# A nanobody against a viral 8-oxo-dGTP diphosphatase

The target, 8-oxo-dGTP diphosphatase from a viral metagenome: MKVACGIMFDNANKILMGLRSDKGQNPNFWEFPGGKCEANETLEDCLHREWMEELNLKIKIEKLLHVSKSEDIECYFFIGKILDLGNLHVNVHQYVSFYDIEQLNQIRLFEDDRNIIPLLKN

The starting nanobody, numbered sequentially along its chain: EVQLQESGGGLVQAGGSLRLSCAASGSISSYYLMGWYRQAPGKQREVVAVINSGGNTAYVDSVKGRFTISRDNAKNTVYLQMNSLKPEDTAVYYCNVFDVYGPGSDEWGKGTLVTVSS

Modelled complex:
């Protein structure tokens, strides 16, 4: 199963993170927003769709940064930019928040997401 | 603007080793990532390994324990040591530089072919 995850920066170079719902699987983790890729969909199309569905945000995908595999899940981490925050609507997450890289060490993340942080630091 | 030059590709038997080099010229910000990507015939380009200016690394699972990315900041050069090569590693390997924080460039080398015979 392939999952697309977005490391998306705002105009202040902060990263948008979503706090997962307190219901369902893996509740109350902060995540790089994204979701499962559908059949016959590219990973970039998947990420664009998931960000529109979950956040009502248009993004510019700039680069595939990393692929991690945990059990039967491959997570594709893309870096990019949020094009306009004026339409932000949180449809799935409990909260969203914008973090500096240093602040990401202070929140509860999945291990694969936490492993991304050193790649973003200098 | 950054210019990238790869070298070190070639033909090698399975189980063998190769070392790829990529020399970067031009201005590079302190927040850049360097990396190796590969593209097998008929497939999309995929990430292999990345390294930041501070030396932190990450690898795709299929190469962990076999490949090592490193850099020489004095020479602006990134290396990929490829050990225990498999036929599945056959691809054109591309060097890449990306500026994480700025409006910077996404620069690619021209690629170096690695062929692993069974």
């Amino acid at each position: 199963m392939k999952v697309a995850c977005g490391i998306m920066f705002d105009n202040a170079n902060k990263i948008l993170m979503g706090l997962r719902s307190d219901k369902g699987q893996n509740p109350n983790f902060w995540e790089f927003p994204g979701g499962k890729c559908e059949a016959n969909e590219t990973l970039e199309d998947c990420l664009h769709r998931e960000w529109m569905e979950e956040l009502n945000l248009k993004i510019k995908i700039e680069k595939l940064l990393h692929v991690s595999k945990s059990e039967d899940i491959e997570c594709y981490f893309f870096i990019g930019k949020i094009l306009d925050l004026g339409n932000l609507h949180v449809n799935v997450h409990q909260y969203v928040s914008f973090y500096d890289i240093e602040q990401l060490n202070q929140i509860r993340l999945f291990e694969d997401d936490r492993n991304i942080i050193p790649l973003l630091k200098n | 603007e950054v210019q990238l030059q790869e070298s070190g590709g070639g033909l090698v038997q399975a189980g063998g080793s190769l070392r790829l080099s990529c020399a970067a010229s031009g201005s590079i910000s302190s927040y850049y990532l360097m990396g190796w990507y590969r593209q097998a015939p008929g497939k999309q380009r995929e990430v292999v390994a990345v390294i930041n200016s501070g030396g932190n690394t990450a690898y795709v699972d299929s190469v962990k324990g076999r490949f090592t990315i490193s850099r020489d900041n004095a020479k602006n050069t990134v290396y990929l040591q490829m050990n225990s090569l498999k036929p599945e590693d056959t691809a054109v390997y591309y060097c890449n530089v990306f500026d994480v924080y700025g409006p910077g460039s996404d620069e690619w080398g021209k690629g170096t072919l690695v062929t692993v015979s069974s």

All structures and binding outcomes here are computed predictions, with no measurements behind them.

## CDR1 and CDR3

The binder's Tyr31, in CDR1, has no steady contact with the target. Could you tell me whether Tyr31Met is likely to hurt the interaction?

No, predicted binding stays about the same. Methionine finds no steady partner either, which probably explains why the swap matters little. Elsewhere, the binder's Asp106 stops packing against the target's Lys63. The starting design remains the running best.

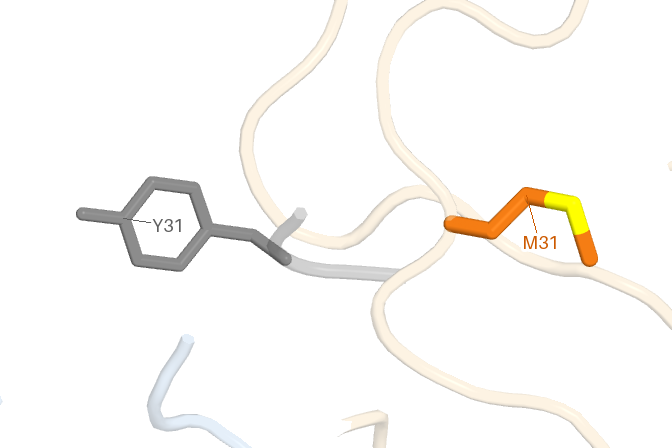
Tyr31Met with the old binder laid onto the new pose, the old side chain gray and the new one orange; target residues, blue in these close-ups, are too distant to appear. Dashes in these pictures mark polar contacts in a single prediction; the text counts only contacts that most of the models share.

In CDR3, the binder's Asn96 hydrogen-bonds to Lys63 on a target strand. Does Asn96Asp make the binder less effective?

No, it is predicted to be far more effective, and the mutation is carried forward. Aspartate is about the size of asparagine but negatively charged, and it forms a salt bridge with Lys63, the likely source of the gain. CDR3 also resettles: Val100 meets the target's Phe9, and the backbones of Tyr101 and Gly104 hydrogen-bond to the target's Lys81 and Glu62. A few contacts go, including Tyr101's bond to the backbone of the target's Leu120.

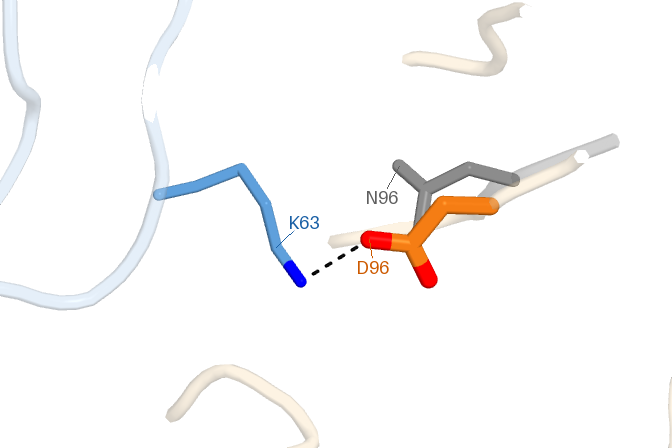
Asn96Asp, shown with the target's Lys63.

Further along CDR3, Tyr101 now rests against the target's Phe9, Asn13 and Ile101, while its backbone bonds to Lys81. What happens to binding if we go with Tyr101Arg?

Predicted binding gets much weaker, and the running best stands. The mutant cannot be placed on the target with confidence, so its contacts are unknown. A flexible, charged arginine is plausibly a poor substitute for a flat ring on the hydrophobic Phe9 and Ile101.

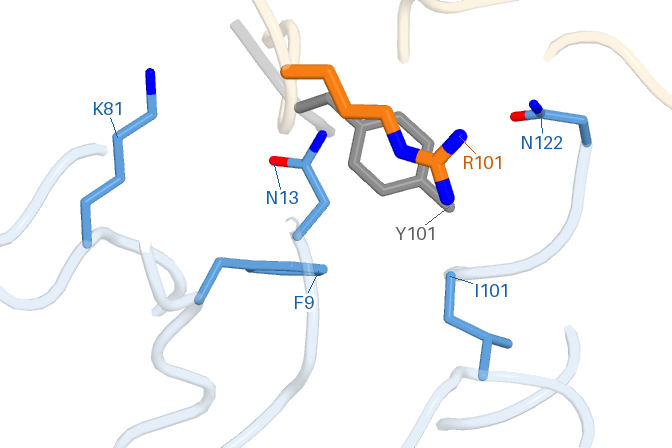
Tyr101Arg, shown with the target's Phe9, Asn13, Lys81, Ile101 and Asn122.

In the running best, the binder's Tyr31 has come to lie against Asn122, the last residue of the target sequence. Does Tyr31Phe raise, lower or preserve binding?

It lowers predicted binding sharply and is dropped. Phenylalanine, which lacks only the hydroxyl, touches more of the target: Ile101, Leu120, Lys121 and Asn122. Other contacts form too, but the binder's Ala58, Phe98 and Tyr101 lose the target's His66, Lys63 and Phe9, respectively. The more hydrophobic ring may settle in at the expense of the fit elsewhere.

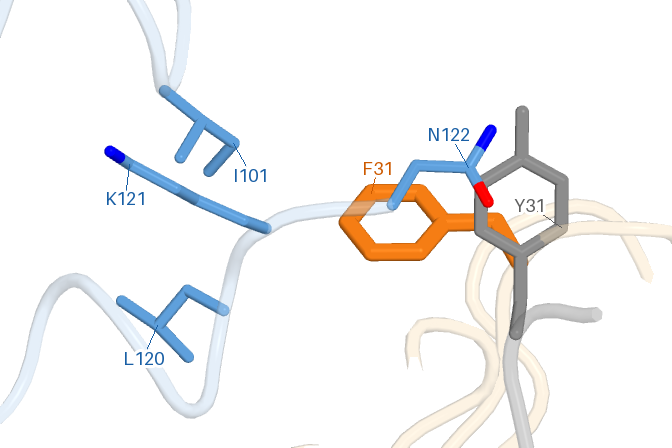
Tyr31Phe, shown with the target's Ile101, Leu120, Lys121 and Asn122.

## Around the target's hydrophobic patches

The binder's Leu33, in CDR1, leans on Leu119 in a target helix. Is Leu33Ile harmful or helpful to the complex?

Helpful, according to the prediction, and it joins Asp96 in the running best. Isoleucine packs against Leu65 on a target strand. The binder's Val100 also reaches the target's Ile79, while framework Tyr37 stops packing on Lys63. Branching closer to the backbone may fit this leucine-lined spot better while keeping it hydrophobic.

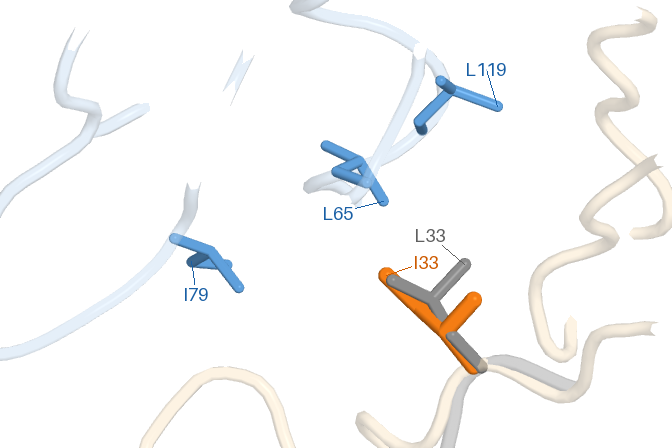
Leu33Ile, shown with the target's Leu65, Ile79 and Leu119.

With Ile33 in place, the binder's Tyr101 still contacts the target's Phe9, Asn13 and Ile101, and bonds to Lys81 through its backbone. Would you expect Tyr101Arg to hurt the interaction in this setting?

Yes, it likely does, and it is not kept. Arginine holds on to Asn13 alone, giving up both hydrophobic partners and the backbone bond. This supports the idea that the ring anchors this part of CDR3.

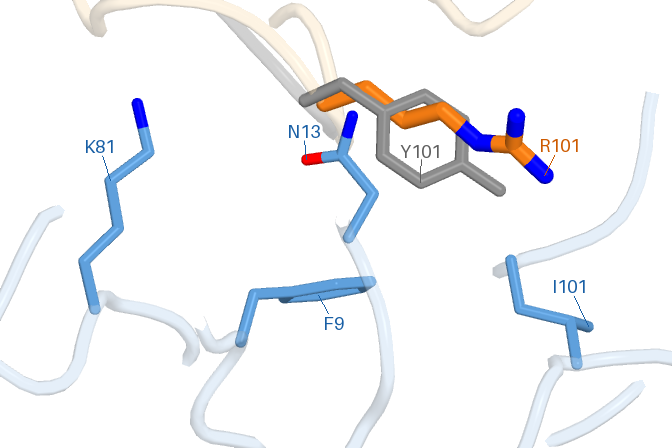
Tyr101Arg in the Ile33 design, shown with the target's Phe9, Asn13, Lys81 and Ile101.

The binder's Tyr31 likewise still lies against the target's Asn122. Does Tyr31Phe make the Ile33 design less effective?

Yes, it is predicted to be less effective, so tyrosine stays. Phenylalanine touches the target's Leu120 and Asn122. Despite some gains elsewhere, the binder's Ala58 again loses His66 and Phe98 loses Lys63. The recurrence suggests that removing the hydroxyl shifts how the binder sits.

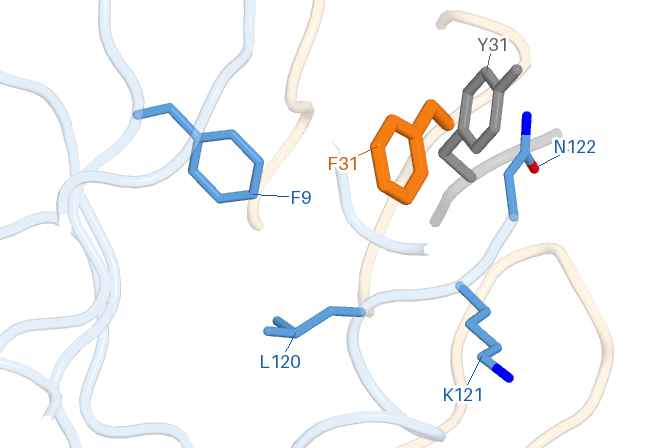
Tyr31Phe in the Ile33 design, shown with the target's Phe9, Leu120, Lys121 and Asn122.

The binder's Tyr101 keeps its contacts with the target's Phe9, Asn13, Ile101 and Lys81. What happens if we go with Tyr101Met?

Modelled binding gets weaker, and the mutation is set aside. Like arginine, methionine retains only Asn13. Since it is uncharged and hydrophobic, charge alone is unlikely to explain the losses at this position. Both replacements lack a broad, rigid ring.

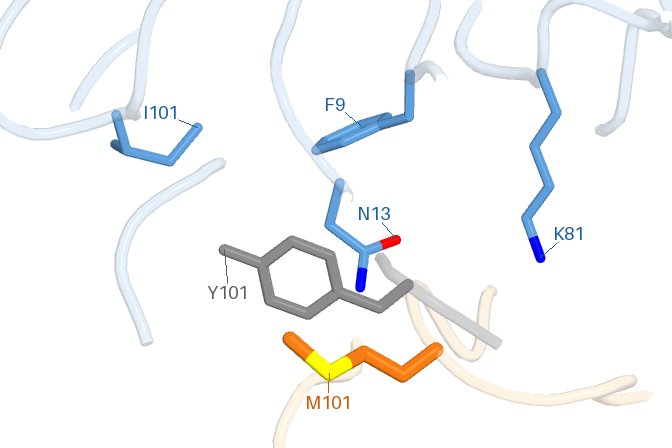
Tyr101Met, shown with the target's Phe9, Asn13, Lys81 and Ile101.

The binder's Ile33 sits against the target's Leu65. Does Ile33Ser raise, lower or preserve binding?

It lowers predicted binding by a large margin, and isoleucine stays. Serine makes no steady contact, and nearby Tyr31 loses the target's Asn122. A small polar side chain probably leaves a gap where leucine or isoleucine covers hydrophobic surface.

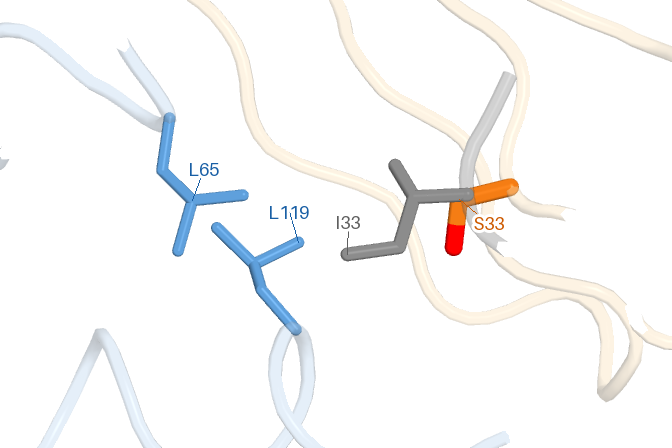
Ile33Ser, shown with the target's Leu65 and Leu119.

Pro103, in the binder's CDR3, only grazes the target's Glu62. Is Pro103Gly harmful or helpful?

Neither: it is predicted to be roughly neutral, and the running best is unchanged. Glycine has no steady contact. The binder's Ile33, Phe98 and Tyr101 lose the target's Leu65, Ile79 and Ile101, respectively, and the contacts do not explain why this costs so little.

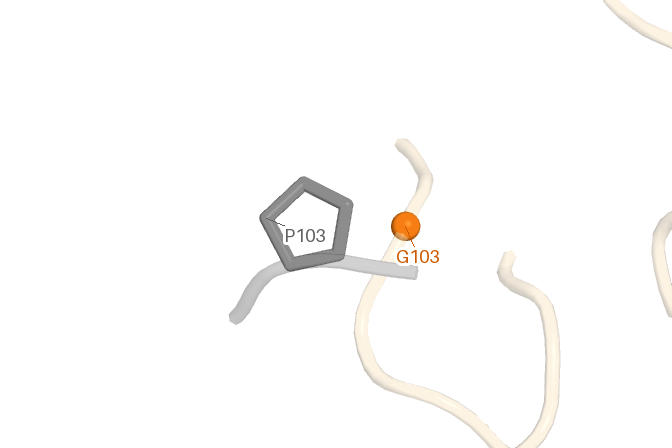
Pro103Gly with the old binder laid onto the new pose and no target residue near enough to draw.

## CDR2

The binder's Ala58 nestles against the target's His66 and Leu119. Could you say whether Ala58Lys is likely to hurt the interaction?

Yes, it likely hurts, and alanine is retained. Lysine touches the same two residues but gains no salt bridge. New contacts appear elsewhere, while the binder's Val47, Phe98 and Val100 lose the target's His66, Lys63 and Ile79, respectively. The long, charged side chain may crowd a spot suited to a methyl group.

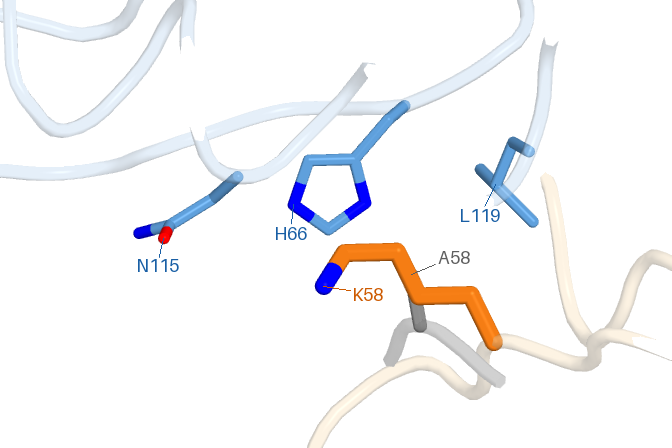
Ala58Lys, shown with the target's His66, Asn115 and Leu119.

The binder's Gly54 just brushes the target's Asn122. Does Gly54Thr make the binder less effective?

Yes, less effective in the model, so it is not adopted. Threonine only skims the target's Lys121 and Asn122, and the contacts offer no clear explanation. The CDR2 turn may need a backbone shape that glycine adopts more easily.

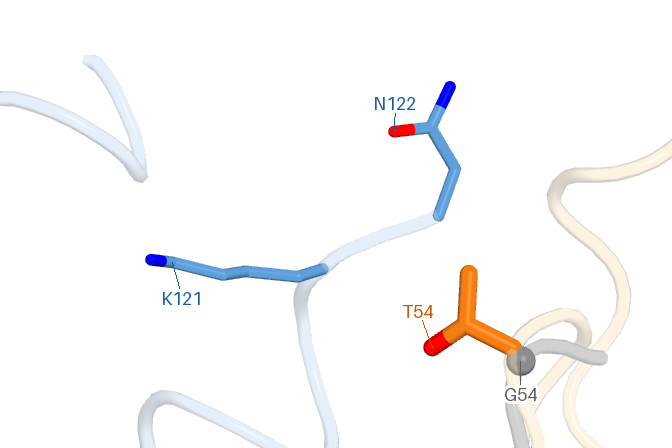
Gly54Thr, shown with the target's Lys121 and Asn122.

## CDR1 beside the target's C-terminal end

The binder's Tyr31 rests on the target's Asn122. What happens to binding with Tyr31Gly?

It is predicted to get much weaker, and the running best stands. Glycine's backbone hydrogen-bonds to Asn122, but the side-chain packing is gone, and the binder's Tyr101 comes away from the target's Phe9 and Ile101. A sizeable side chain at position 31 may help steady both loops.

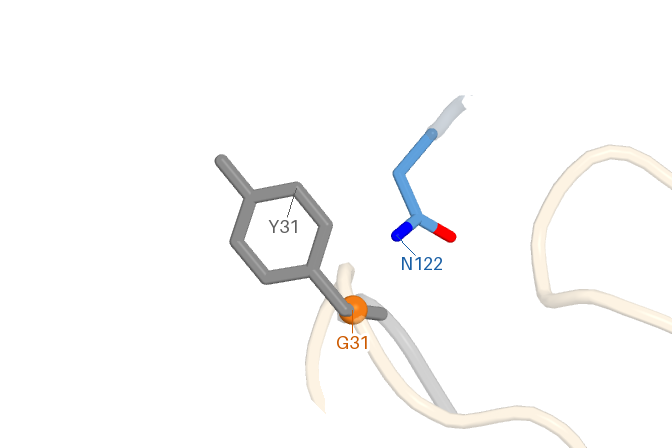
Tyr31Gly, shown with the target's Asn122.

Next door, the binder's Tyr32 has no steady target contact. Does Tyr32Asn raise, lower or preserve binding?

It raises predicted binding and is carried forward with Ile33 and Asp96. Asparagine makes no steady contact either, so any benefit is probably indirect. The binder's Tyr31 gains the target's Lys121, while Val100 loses Ile79. The smaller residue may let CDR1 settle more favorably.

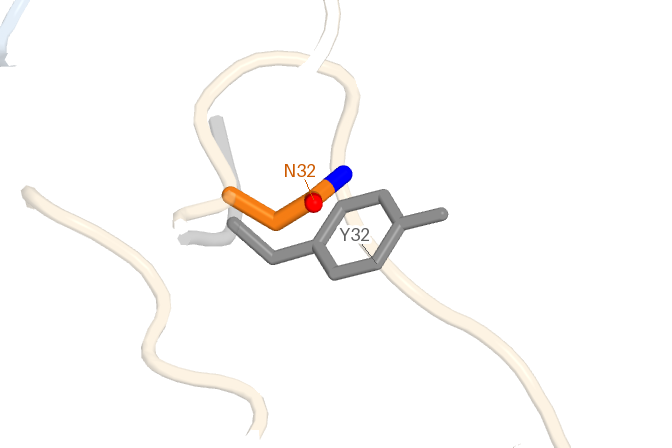
Tyr32Asn, with no target residue near enough to draw.

The binder's Tyr31 now touches both Lys121 and Asn122 of the target. Is Tyr31Lys harmful or helpful?

Neither, as predicted binding is about the same, and tyrosine remains. Lysine keeps Asn122 but not Lys121. The binder's Val100 regains the target's Ile79, while a few other packing contacts lapse. A ring therefore seems dispensable here, and a long side chain with a polar tip may be enough.

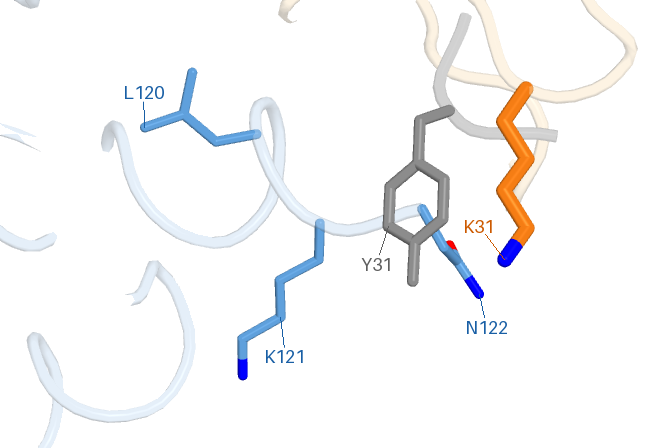
Tyr31Lys, shown with the target's Leu120, Lys121 and Asn122.

The binder's Ser30 makes only glancing contact with the target's Asn122. Is Ser30Thr likely to hurt the interaction?

Yes, it is predicted to hurt, and it is not kept. Threonine has no steady contact, neighboring Tyr31 loses the target's Lys121 and Asn122, and Phe98 loses Ile79. The extra methyl group may nudge CDR1 out of position.

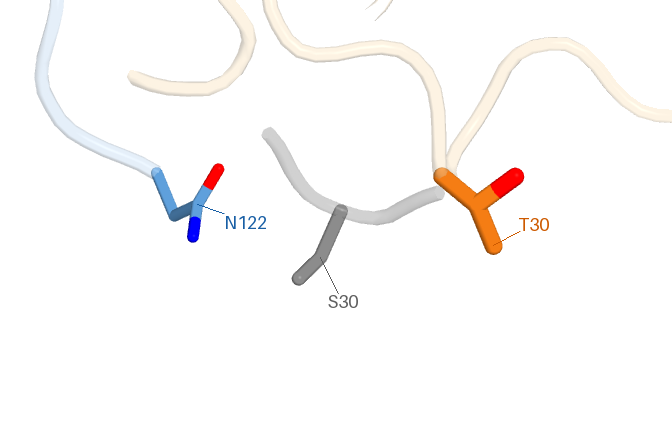
Ser30Thr, shown with the target's Asn122.

## What this target wants from a binder

The best design overall carries Tyr32Asn, Leu33Ile and Asn96Asp. Its predicted binding is far better than that of the starting design, and its interface is modelled with confidence.

Its sequence: EVQLQESGGGLVQAGGSLRLSCAASGSISSYNIMGWYRQAPGKQREVVAVINSGGNTAYVDSVKGRFTISRDNAKNTVYLQMNSLKPEDTAVYYCDVFDVYGPGSDEWGKGTLVTVSS

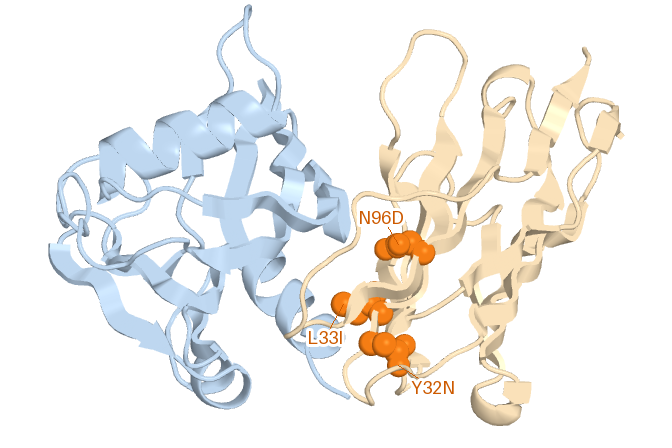
The whole final complex, with the target pale blue, the binder pale orange and the side chains that differ from the start as orange spheres.

The predictions favor acidic side chains facing the target's lysines. The binder's Asp96, which brings the largest gain, pairs with Lys63, and Asp106 pairs with Lys60. The binder's Phe98 and Trp108 also pack against Lys63.

They also favor well-shaped hydrophobic cover. The binder's Ile33 lies on the target's Leu65 and Leu119 in the final model, Val47 and a small Ala58 meet His66, and the ring of Tyr101 covers Phe9 and Ile101. Hydrogen bonds from the binder's Tyr37 and Asn52 to the target's backbone add to this, though neither position is varied.

Near the target's C-terminal end, the predictions favor a long, polar-tipped residue such as tyrosine or lysine at binder position 31, with Ser30, Asn32 and Gly54 nearby. Methionine at 31 is neutral, but is tried only before that position touches the target.

The changes to avoid, on these predictions, are replacing the ring at 101 with a flexible chain, putting a small polar residue at 33, using phenylalanine or glycine at 31, and adding bulk at 30, 54 or 58 as threonine and lysine do here. Extra contacts at one position are a poor guide when others are lost across the interface.